# Interface mutations in a minibinder against Drosophila C3G

The target was guanine nucleotide-releasing factor 2 (C3G) from Drosophila melanogaster.

Target sequence: KSLEIAEQMTLLDAELFTKIEIPEVLLFAKDQCEEKSPNLNKFTEHFNKMSYWARSKILRLQDAKEREKHVNKFIKIMKHLRKMNNYNSYLALLSALDSGPIRRLEWQKGITEEVRSFCALIDSSSSFRAYRQALAETNPPCIPYIGLILQDLTFVHVGNQDYLSKGVINFSKRWQQYNIIDNMKRFKKCAYPFRRNERIIRFFDNFKDFMGEEEMWQISEKIKPR

Starting binder sequence: SPEIQDKLRELKERLEQLEKELRELSKDPNDEAIEFLKWAIQMLDQAIQRLQNGDPEAIRLLKLALEWIEIALEFDPNDERIKKLADELERIADELSRILKQ

In silico complex, binder last:
Amino acid sequence: KSLEIAEQMTLLDAELFTKIEIPEVLLFAKDQCEEKSPNLNKFTEHFNKMSYWARSKILRLQDAKEREKHVNKFIKIMKHLRKMNNYNSYLALLSALDSGPIRRLEWQKGITEEVRSFCALIDSSSSFRAYRQALAETNPPCIPYIGLILQDLTFVHVGNQDYLSKGVINFSKRWQQYNIIDNMKRFKKCAYPFRRNERIIRFFDNFKDFMGEEEMWQISEKIKPR
Amino acid sequence: SPEIQDKLRELKERLEQLEKELRELSKDPNDEAIEFLKWAIQMLDQAIQRLQNGDPEAIRLLKLALEWIEIALEFDPNDERIKKLADELERIADELSRILKQ
């Protein structure tokens, strides 16, 4: 059932998200050294695995109608994820449906239009304006897109000097960092009220069963030759 | 209020003493927690100055100081010297918060 699947995906995301410590995020934004951000790394890896897992579930199906059924199920799951404010899993699944190997396959017009509609939320062309507006209106519980948090902190670090002159702290930089961190901490503190369903969790198998990029392209090209 | 101004002057003197203690600890320019506490001291000093002039920006500076004190503790949770200085700074922040609520 799509709602239960979305709830369990959200529980897994939340477990990893709440373990991320603020020093990890600040240090990664400063020097991008993965050695100092192990919990952040696990969360980012989880995002990527989920996306590749979804792509693989679709591409492994030989029958076109079965592929359409699975895409429609992922669309239903994404709608539930959006309603429960899990933007991170929502984006992971969207990136799968909008990936080259998947997007190039010919889908029914309704599917294509829904994916295009979903892409509007995360459109990067105005610095993720639609997403930022949605997030600003969102109350906990929520799992934000970690990639944008990291991007914002990186831009604040690179784009601002620590000191305006000798001994004069750049308070504007510290305010910008604080606002990003405070918002993240607000979401880390509020738990989702879902109960674990071990049968569904075992079905996910930590999203580790996925194909590599080369294999996915080869299968996509077999389905629809250039 | 003369009583509030006297209290703020006392808090400023306590900050100056903590800043001296922090300098004695700051032998390593790459110690993140110490640097963050230096920032918090300046934020609290600015909060006092703004409060002395009736400037509501003191509230935002107080919030900023408390956040960076907490971050410093997260970077070095087991360093008793950092914890002691952070605790003293938090006490000053708490006293400033009480004055702001008046």
């Amino acid at each position: 059932k799509s709602l239960e699947i979305a709830e369990q995906m959200t529980l897994l995301d939340a477990e990893l998200f709440t373990k991320i410590e603020i020093p990890e995020v600040l240090l990664f934004a400063k020097d991008q050294c993965e050695e100092k951000s192990p919990n952040l790394n696990k969360f980012t890896e989880h995002f990527n695995k989920m996306s590749y897992w979804a792509r693989s579930k679709i591409l492994r199906l030989q029958d076109a109608k079965e592929r359409e059924k699975h895409v429609n199920k992922f669309i239903k799951i994404m709608k539930h994820l959006r309603k429960m404010n899990n933007y991170n899993s929502y984006l992971a699944l969207l990136s799968a449906l909008d990936s080259g190997p998947i997007r190039r396959l010919e889908w029914q017009k309704g599917i294509t239009e829904e994916v295009r509609s979903f892409c509007a939320l995360i459109d990067s062309s105005s610095s993720f304006r639609a997403y930022r507006q949605a997030l600003a209106e969102t109350n906990p519980p929520c799992i934000p897109y970690i990639g944008l948090i990291l991007q914002d902190l990186t831009f604040v670090h690179v784009g601002n000097q620590d000191y305006l002159s000798k001994g004069v702290i750049n308070f504007s930089k510290r305010w910008q960092q604080y606002n990003i961190i405070d918002n993240m901490k607000r979401f880390k503190k509020c738990a989702y009220p879902f109960r674990r369903n071990e049968r569904i969790i075992r079905f996910f198998d930590n999203f580790k069963d996925f194909m590599g990029e080369e294999e996915m392209w080869q299968i996509s090209e077999k389905i629809k030759p250039r | 209020s003369p009583e509030i101004q006297d209290k703020l002057r006392e808090l400023k003197e306590r900050l100056e003493q903590l800043e001296k203690e922090l300098r004695e600890l700051s032998k390593d320019p790459n110690d993140e927690a110490i640097e963050f506490l230096k920032w918090a001291i300046q934020m609290l000093d600015q909060a006092i100055q703004r409060l002395q002039n009736g400037d509501p920006e003191a509230i935002r500076l107080l919030k900023l100081a408390l956040e960076w004190i907490e971050i410093a503790l997260e970077f070095d949770p087991n360093d008793e010297r950092i914890k002691k200085l952070a605790d003293e700074l938090e006490r000053i922040a708490d006293e400033l918060s009480r004055i702001l609520k008046q």

All structures and effects described here were predicted computationally, and none was tested by experiment.

## The Ile169 and Tyr178 surfaces of the target

The first mutant was Gln42Glu+Glu67Leu. Gln42, on binder helix 2, lay against target Ile169, while Glu67, on helix 3, touched target Tyr178 and formed a salt bridge with Lys185. Predicted binding was essentially unaffected, and the starting sequence remained the working design. Glu42 still met Ile169, and Leu67 contacted target Tyr178 and Ile181. Binder Lys63 also reached target Trp175 and Tyr178, and binder Ile71 reached Ile22. Added nonpolar contact may have offset the lost salt bridge.

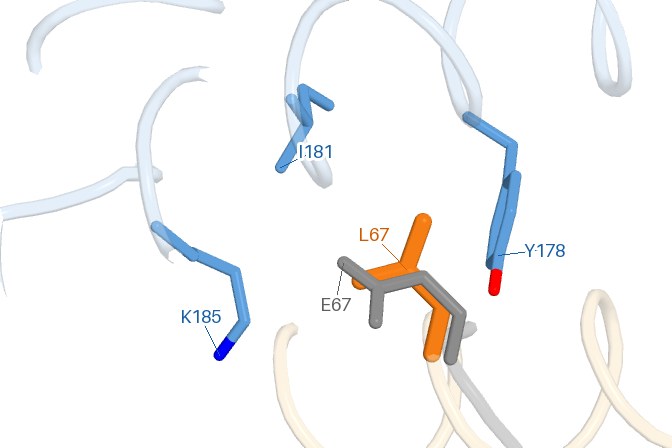
Glu67Leu beside target Tyr178, Ile181 and Lys185, with the old side chain in gray, the new one in orange and target residues in blue. In every panel, a dashed line is a polar contact in that particular model; the discussion ignores those that don't recur across predictions.

Gln42Glu was next made alone, changing only the glutamine beside target Ile169. The result was poorer predicted binding, and the mutant was set aside. The Ile169 contact persisted and binder Lys63 gained one with target Tyr178, so the contacts did not explain the loss. The comparison suggested that Leu67 had compensated for Glu42 in the first mutant.

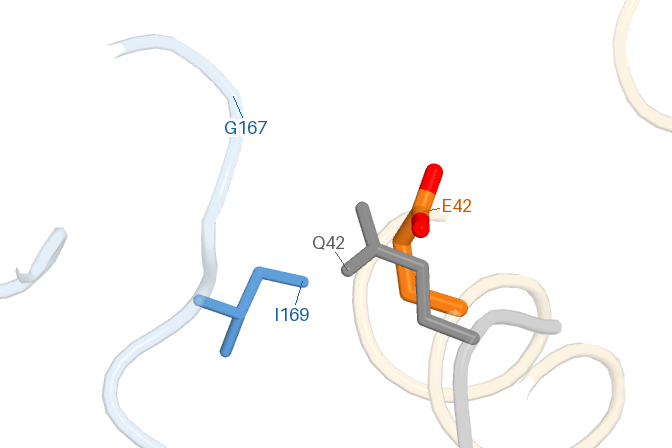
Gln42Glu beside target Gly167 and Ile169.

Glu32Tyr+Gln42Glu+Glu67Leu repeated the first pair and also replaced binder Glu32, a helix 2 residue salt-bridged to target Lys30. With these installed, the binder was predicted to be about equivalent, and the working design stood. Tyr32 rested against target Leu27 and Lys30 and hydrogen-bonded to the lysine, plausibly substituting for the ion pair. Leu67 touched target Tyr178, Ile181 and Lys185, while binder Leu61 lost contact with Phe171.

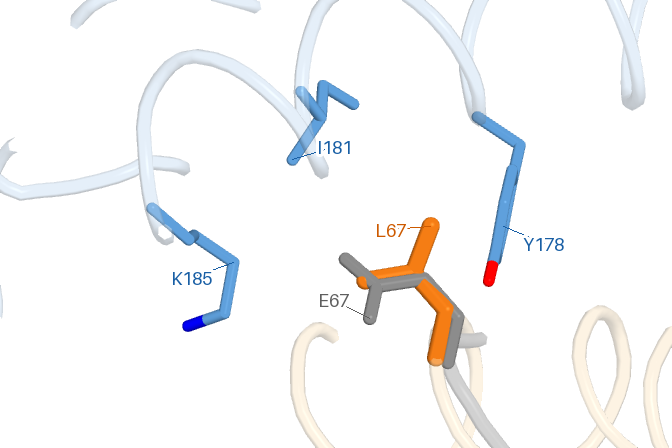
Glu67Leu beside target Tyr178, Ile181 and Lys185.

Glu67Tyr changed only the glutamate that contacted target Tyr178 and Lys185. Following this mutation, the binder was expected to bind slightly more tightly, and it became the working design. Tyr67 lay against target Tyr178 and Ile181, and binder Glu74 formed a salt bridge with Lys185. Position 67 apparently benefited from more nonpolar surface, while another acidic residue could serve the lysine.

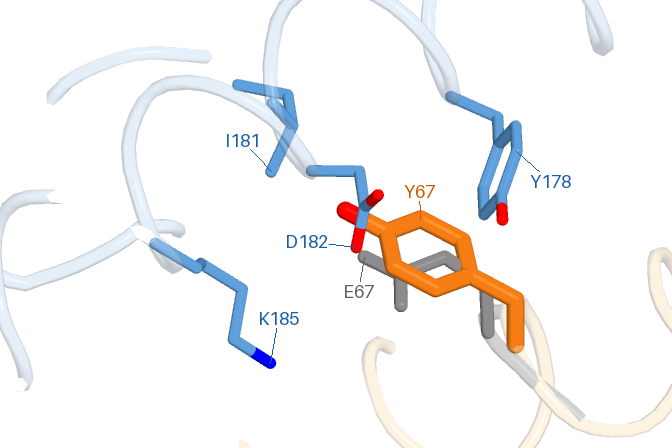
Glu67Tyr beside target Tyr178, Ile181, Asp182 and Lys185.

## The target helix from Trp175 to Lys185 and the adjacent loop

Gln42Tyr+Arg60Met+Glu70Asp altered binder Gln42, next to target Ile169, and two helix 3 residues: Arg60, which lay against target Trp175, and Glu70, which paired with Lys185. In predicted binding, the working design held a large advantage and was retained. The mutant could not be placed reliably on the target, leaving no contacts to interpret. Losing arginine beside an aromatic ring, shortening the acidic side chain or adding bulk at position 42 could each have contributed.

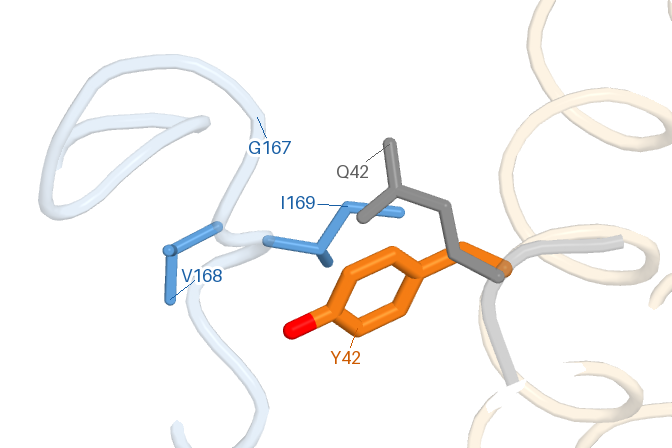
Gln42Tyr beside target Gly167, Val168 and Ile169.

Arg60Leu+Tyr67Ile+Glu70Trp replaced the same partners of target Trp175 and Lys185, along with the tyrosine facing Tyr178 and Ile181. The combination greatly weakened modelled binding and was dropped. Again, no trustworthy bound arrangement emerged. This mutant and the previous one both lacked Arg60 and Glu70, which suggested that at least one of them mattered, although neither was isolated.

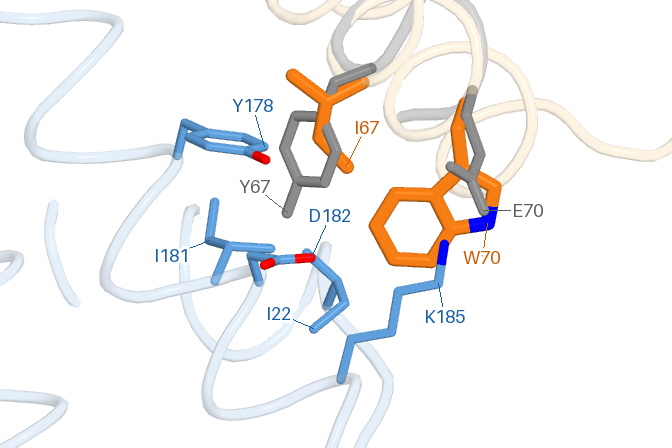
Tyr67Ile+Glu70Trp beside target Ile22, Tyr178, Ile181, Asp182 and Lys185.

Phe36Met+Gln42Leu+Tyr67Leu changed binder Phe36, a helix 2 residue without a consistent target contact, together with Gln42 at target Ile169 and Tyr67 at Tyr178 and Ile181. Predicted binding improved, and all three mutations entered the working design. Met36 grazed target Leu26, and both leucines kept their predecessors' partners. Binder Ile71 gained contact with target Leu26 and Ile181, binder Phe75 left Leu26, and binder Lys63 exchanged a hydrogen bond to Tyr178 for packing. The nonpolar surfaces may have fitted together better, but no single mutation could be credited.

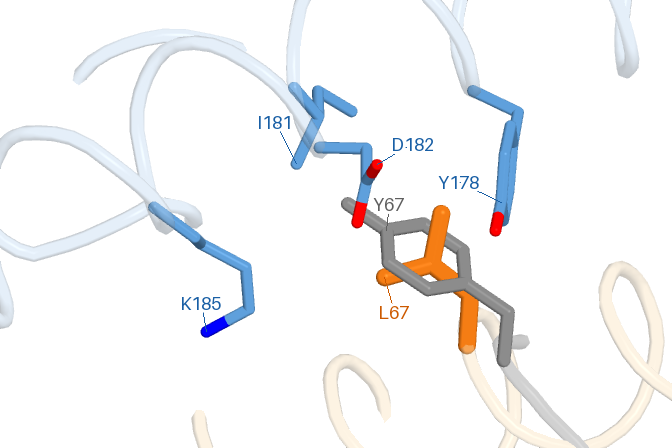
Tyr67Leu beside target Tyr178, Ile181, Asp182 and Lys185.

Lys63Val replaced the helix 3 lysine lying along target Tyr178. The outcome was poorer computed binding, so Lys63 stayed. Valine still touched Tyr178, and binder Glu35 gained packing against target Tyr163, but binder Leu67 lost Ile181. A short, β-branched residue, which is less suited to a helix, may have disturbed the neighboring fit.

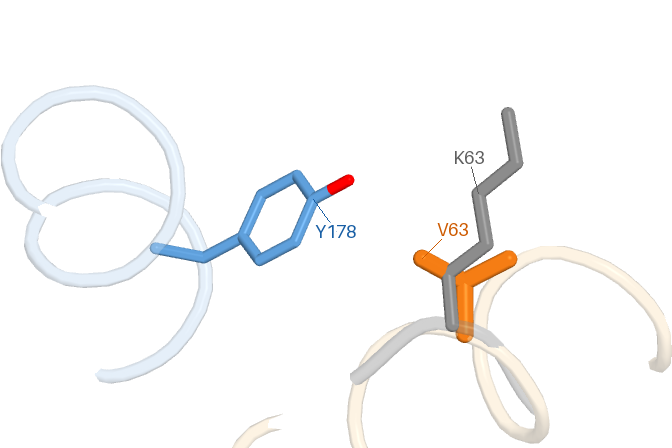
Lys63Val beside target Tyr178.

## The Leu27 and Lys30 edge and the target's aromatic residues

In Glu32Tyr+Leu42Glu, the outgoing Glu32 had touched target Leu27 and paired with Lys30, and Leu42 had contacted Ile169. With both mutations installed, the binder was predicted to be superior and became the working design. Tyr32 kept the Leu27 contact and hydrogen-bonded to Lys30, while Glu42 reached target Phe171 as well as Ile169. That broader contact may have helped. Unlike the earlier Gln42Glu, this glutamate replaced a leucine, and in a different background.

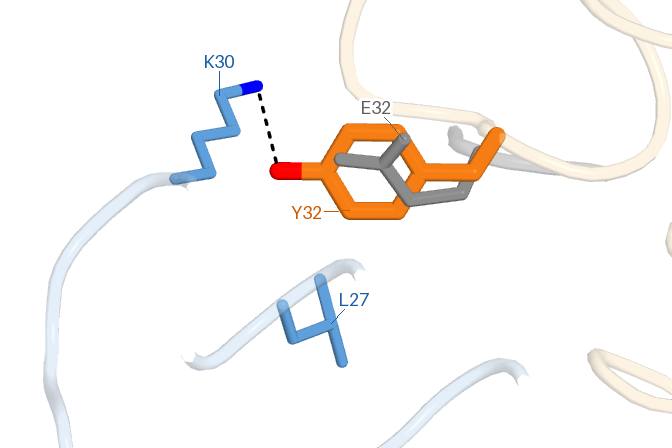
Glu32Tyr beside target Leu27 and Lys30.

Tyr32Glu+Asp76Asn+Asn78Arg removed the tyrosine at target Leu27 and Lys30 and changed two binder loop residues that had no lasting target contact. Following these mutations, the binder was expected to bind about as tightly as the working design, which was kept. Glu32 only brushed Leu27 and Lys30, and binder Leu67 lost a contact with target Lys185. The new loop residues did not engage the target either, consistent with little effect.

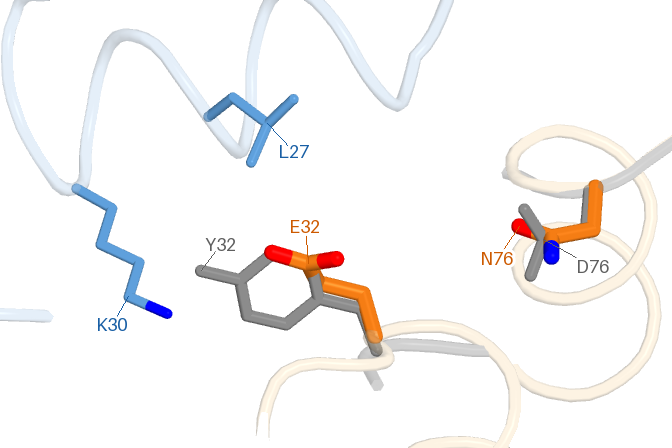
Tyr32Glu+Asp76Asn, shown with target Leu27 and Lys30.

Tyr32Glu+Lys63Tyr combined the same reversion with replacement of the lysine at target Tyr178. The predicted advantage went to the working design, and neither mutation was adopted. Glu32 again made only marginal contact. Tyr63 met Tyr178, but binder Leu67 lost both target Ile181 and Lys185. As with valine, changing position 63 may have unsettled the leucine one helical turn away.

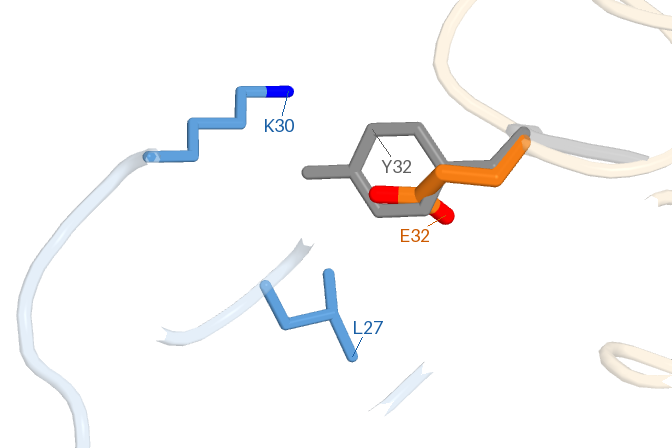
Tyr32Glu beside target Leu27 and Lys30.

Arg60Val changed only the arginine lying against target Trp175. It weakened predicted binding and was not carried forward. Val60 still touched Trp175, but binder Leu64 lost target Arg174, Leu67 lost Ile181, and Tyr32 lost its hydrogen bond to Lys30. The long, cationic arginine may have helped seat the binder against the indole ring, an inference also consistent with the mutants carrying methionine or leucine there.

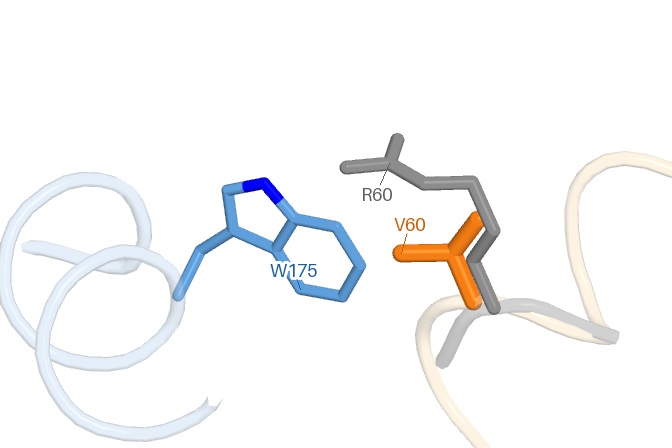
Arg60Val beside target Trp175.

Tyr32Glu was then made alone, removing the ring that touched target Leu27 and hydrogen-bonded to Lys30. Modelled binding was essentially unaffected, and the working design kept Tyr32. Glu32 contacted Leu27 and formed a salt bridge with Lys30, so either side chain appeared adequate. This pointed to Leu42Glu as the likely source of the gain in Glu32Tyr+Leu42Glu, and to Lys63Tyr as the source of the loss in Tyr32Glu+Lys63Tyr.

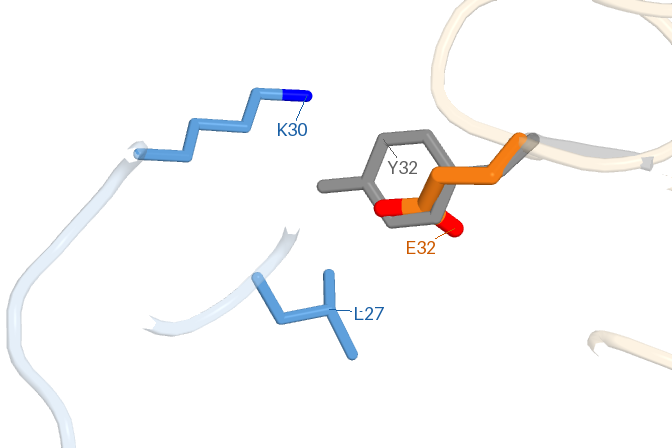
Tyr32Glu beside target Leu27 and Lys30.

Tyr32Glu+Met43Phe paired that reversion with a change to binder Met43, which sat on helix 2 against target Phe171 and Arg174. The result was slightly improved predicted binding, and the mutant became the working design. Glu32 paired with Lys30, and Phe43 contacted target Ile169 and Arg174. Binder Arg60 and Leu64 gained Phe171 as Gln46 lost it, and binder Lys63 reached Trp175. Binder Leu67 and Trp68 lost Lys185 and Arg174, respectively. Because Tyr32Glu alone had been neutral, the small gain probably came from the phenyl ring reorganizing the local packing.

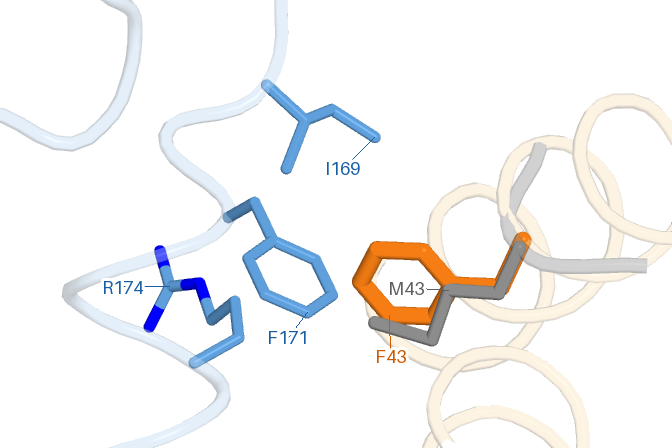
Met43Phe beside target Ile169, Phe171 and Arg174.

## The interface as a whole

This last mutant was the best design overall. It differed from the start by Phe36Met+Gln42Glu+Met43Phe+Glu67Leu and was predicted to bind far better, with a confidently modelled interface.

Final binder sequence: SPEIQDKLRELKERLEQLEKELRELSKDPNDEAIEMLKWAIEFLDQAIQRLQNGDPEAIRLLKLALLWIEIALEFDPNDERIKKLADELERIADELSRILKQ

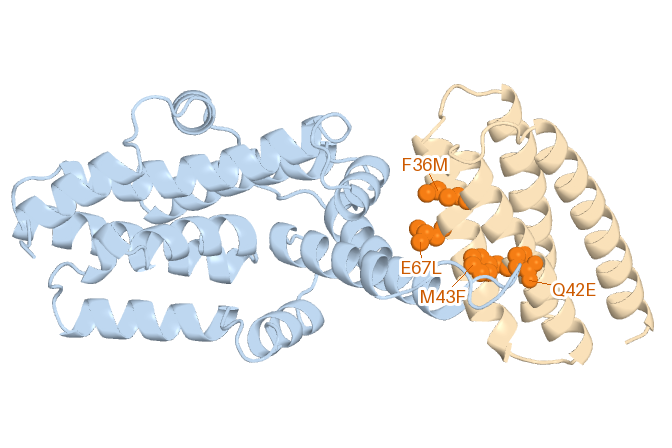
The whole final complex, with the target in pale blue, the binder in pale orange and the side chains that differ from the start as orange spheres.

The predictions favored a hydrophobic face spanning two binder helices. On helix 2, aromatic Trp39 and Phe43 covered target Ile169 and Arg174. On helix 3, Leu61 and Leu64 met target Phe171, with Leu64 extending to Arg174, Trp175 and Tyr178, while Trp68, Ile71 and Phe75 covered the target helix from Ile22 to Leu27. Of these positions only 43 was varied, so the others' roles were inferred from contacts. At position 67, leucine or tyrosine appeared to suit target Tyr178 and Ile181 better than glutamate.

Around that face, the predictions favored long, basic side chains at binder positions 60 and 63, beside target Trp175 and Tyr178. The best design also kept Glu70 and Glu74 opposite target Lys185, and Glu35 hydrogen-bonded to target Tyr163. Position 32 accepted glutamate or tyrosine as a partner for Lys30, whereas the value of glutamate at 42 depended on what it replaced or on its surroundings. The predictions argued against valine at 60, valine or tyrosine at 63, and combinations that replaced Arg60 and Glu70 together.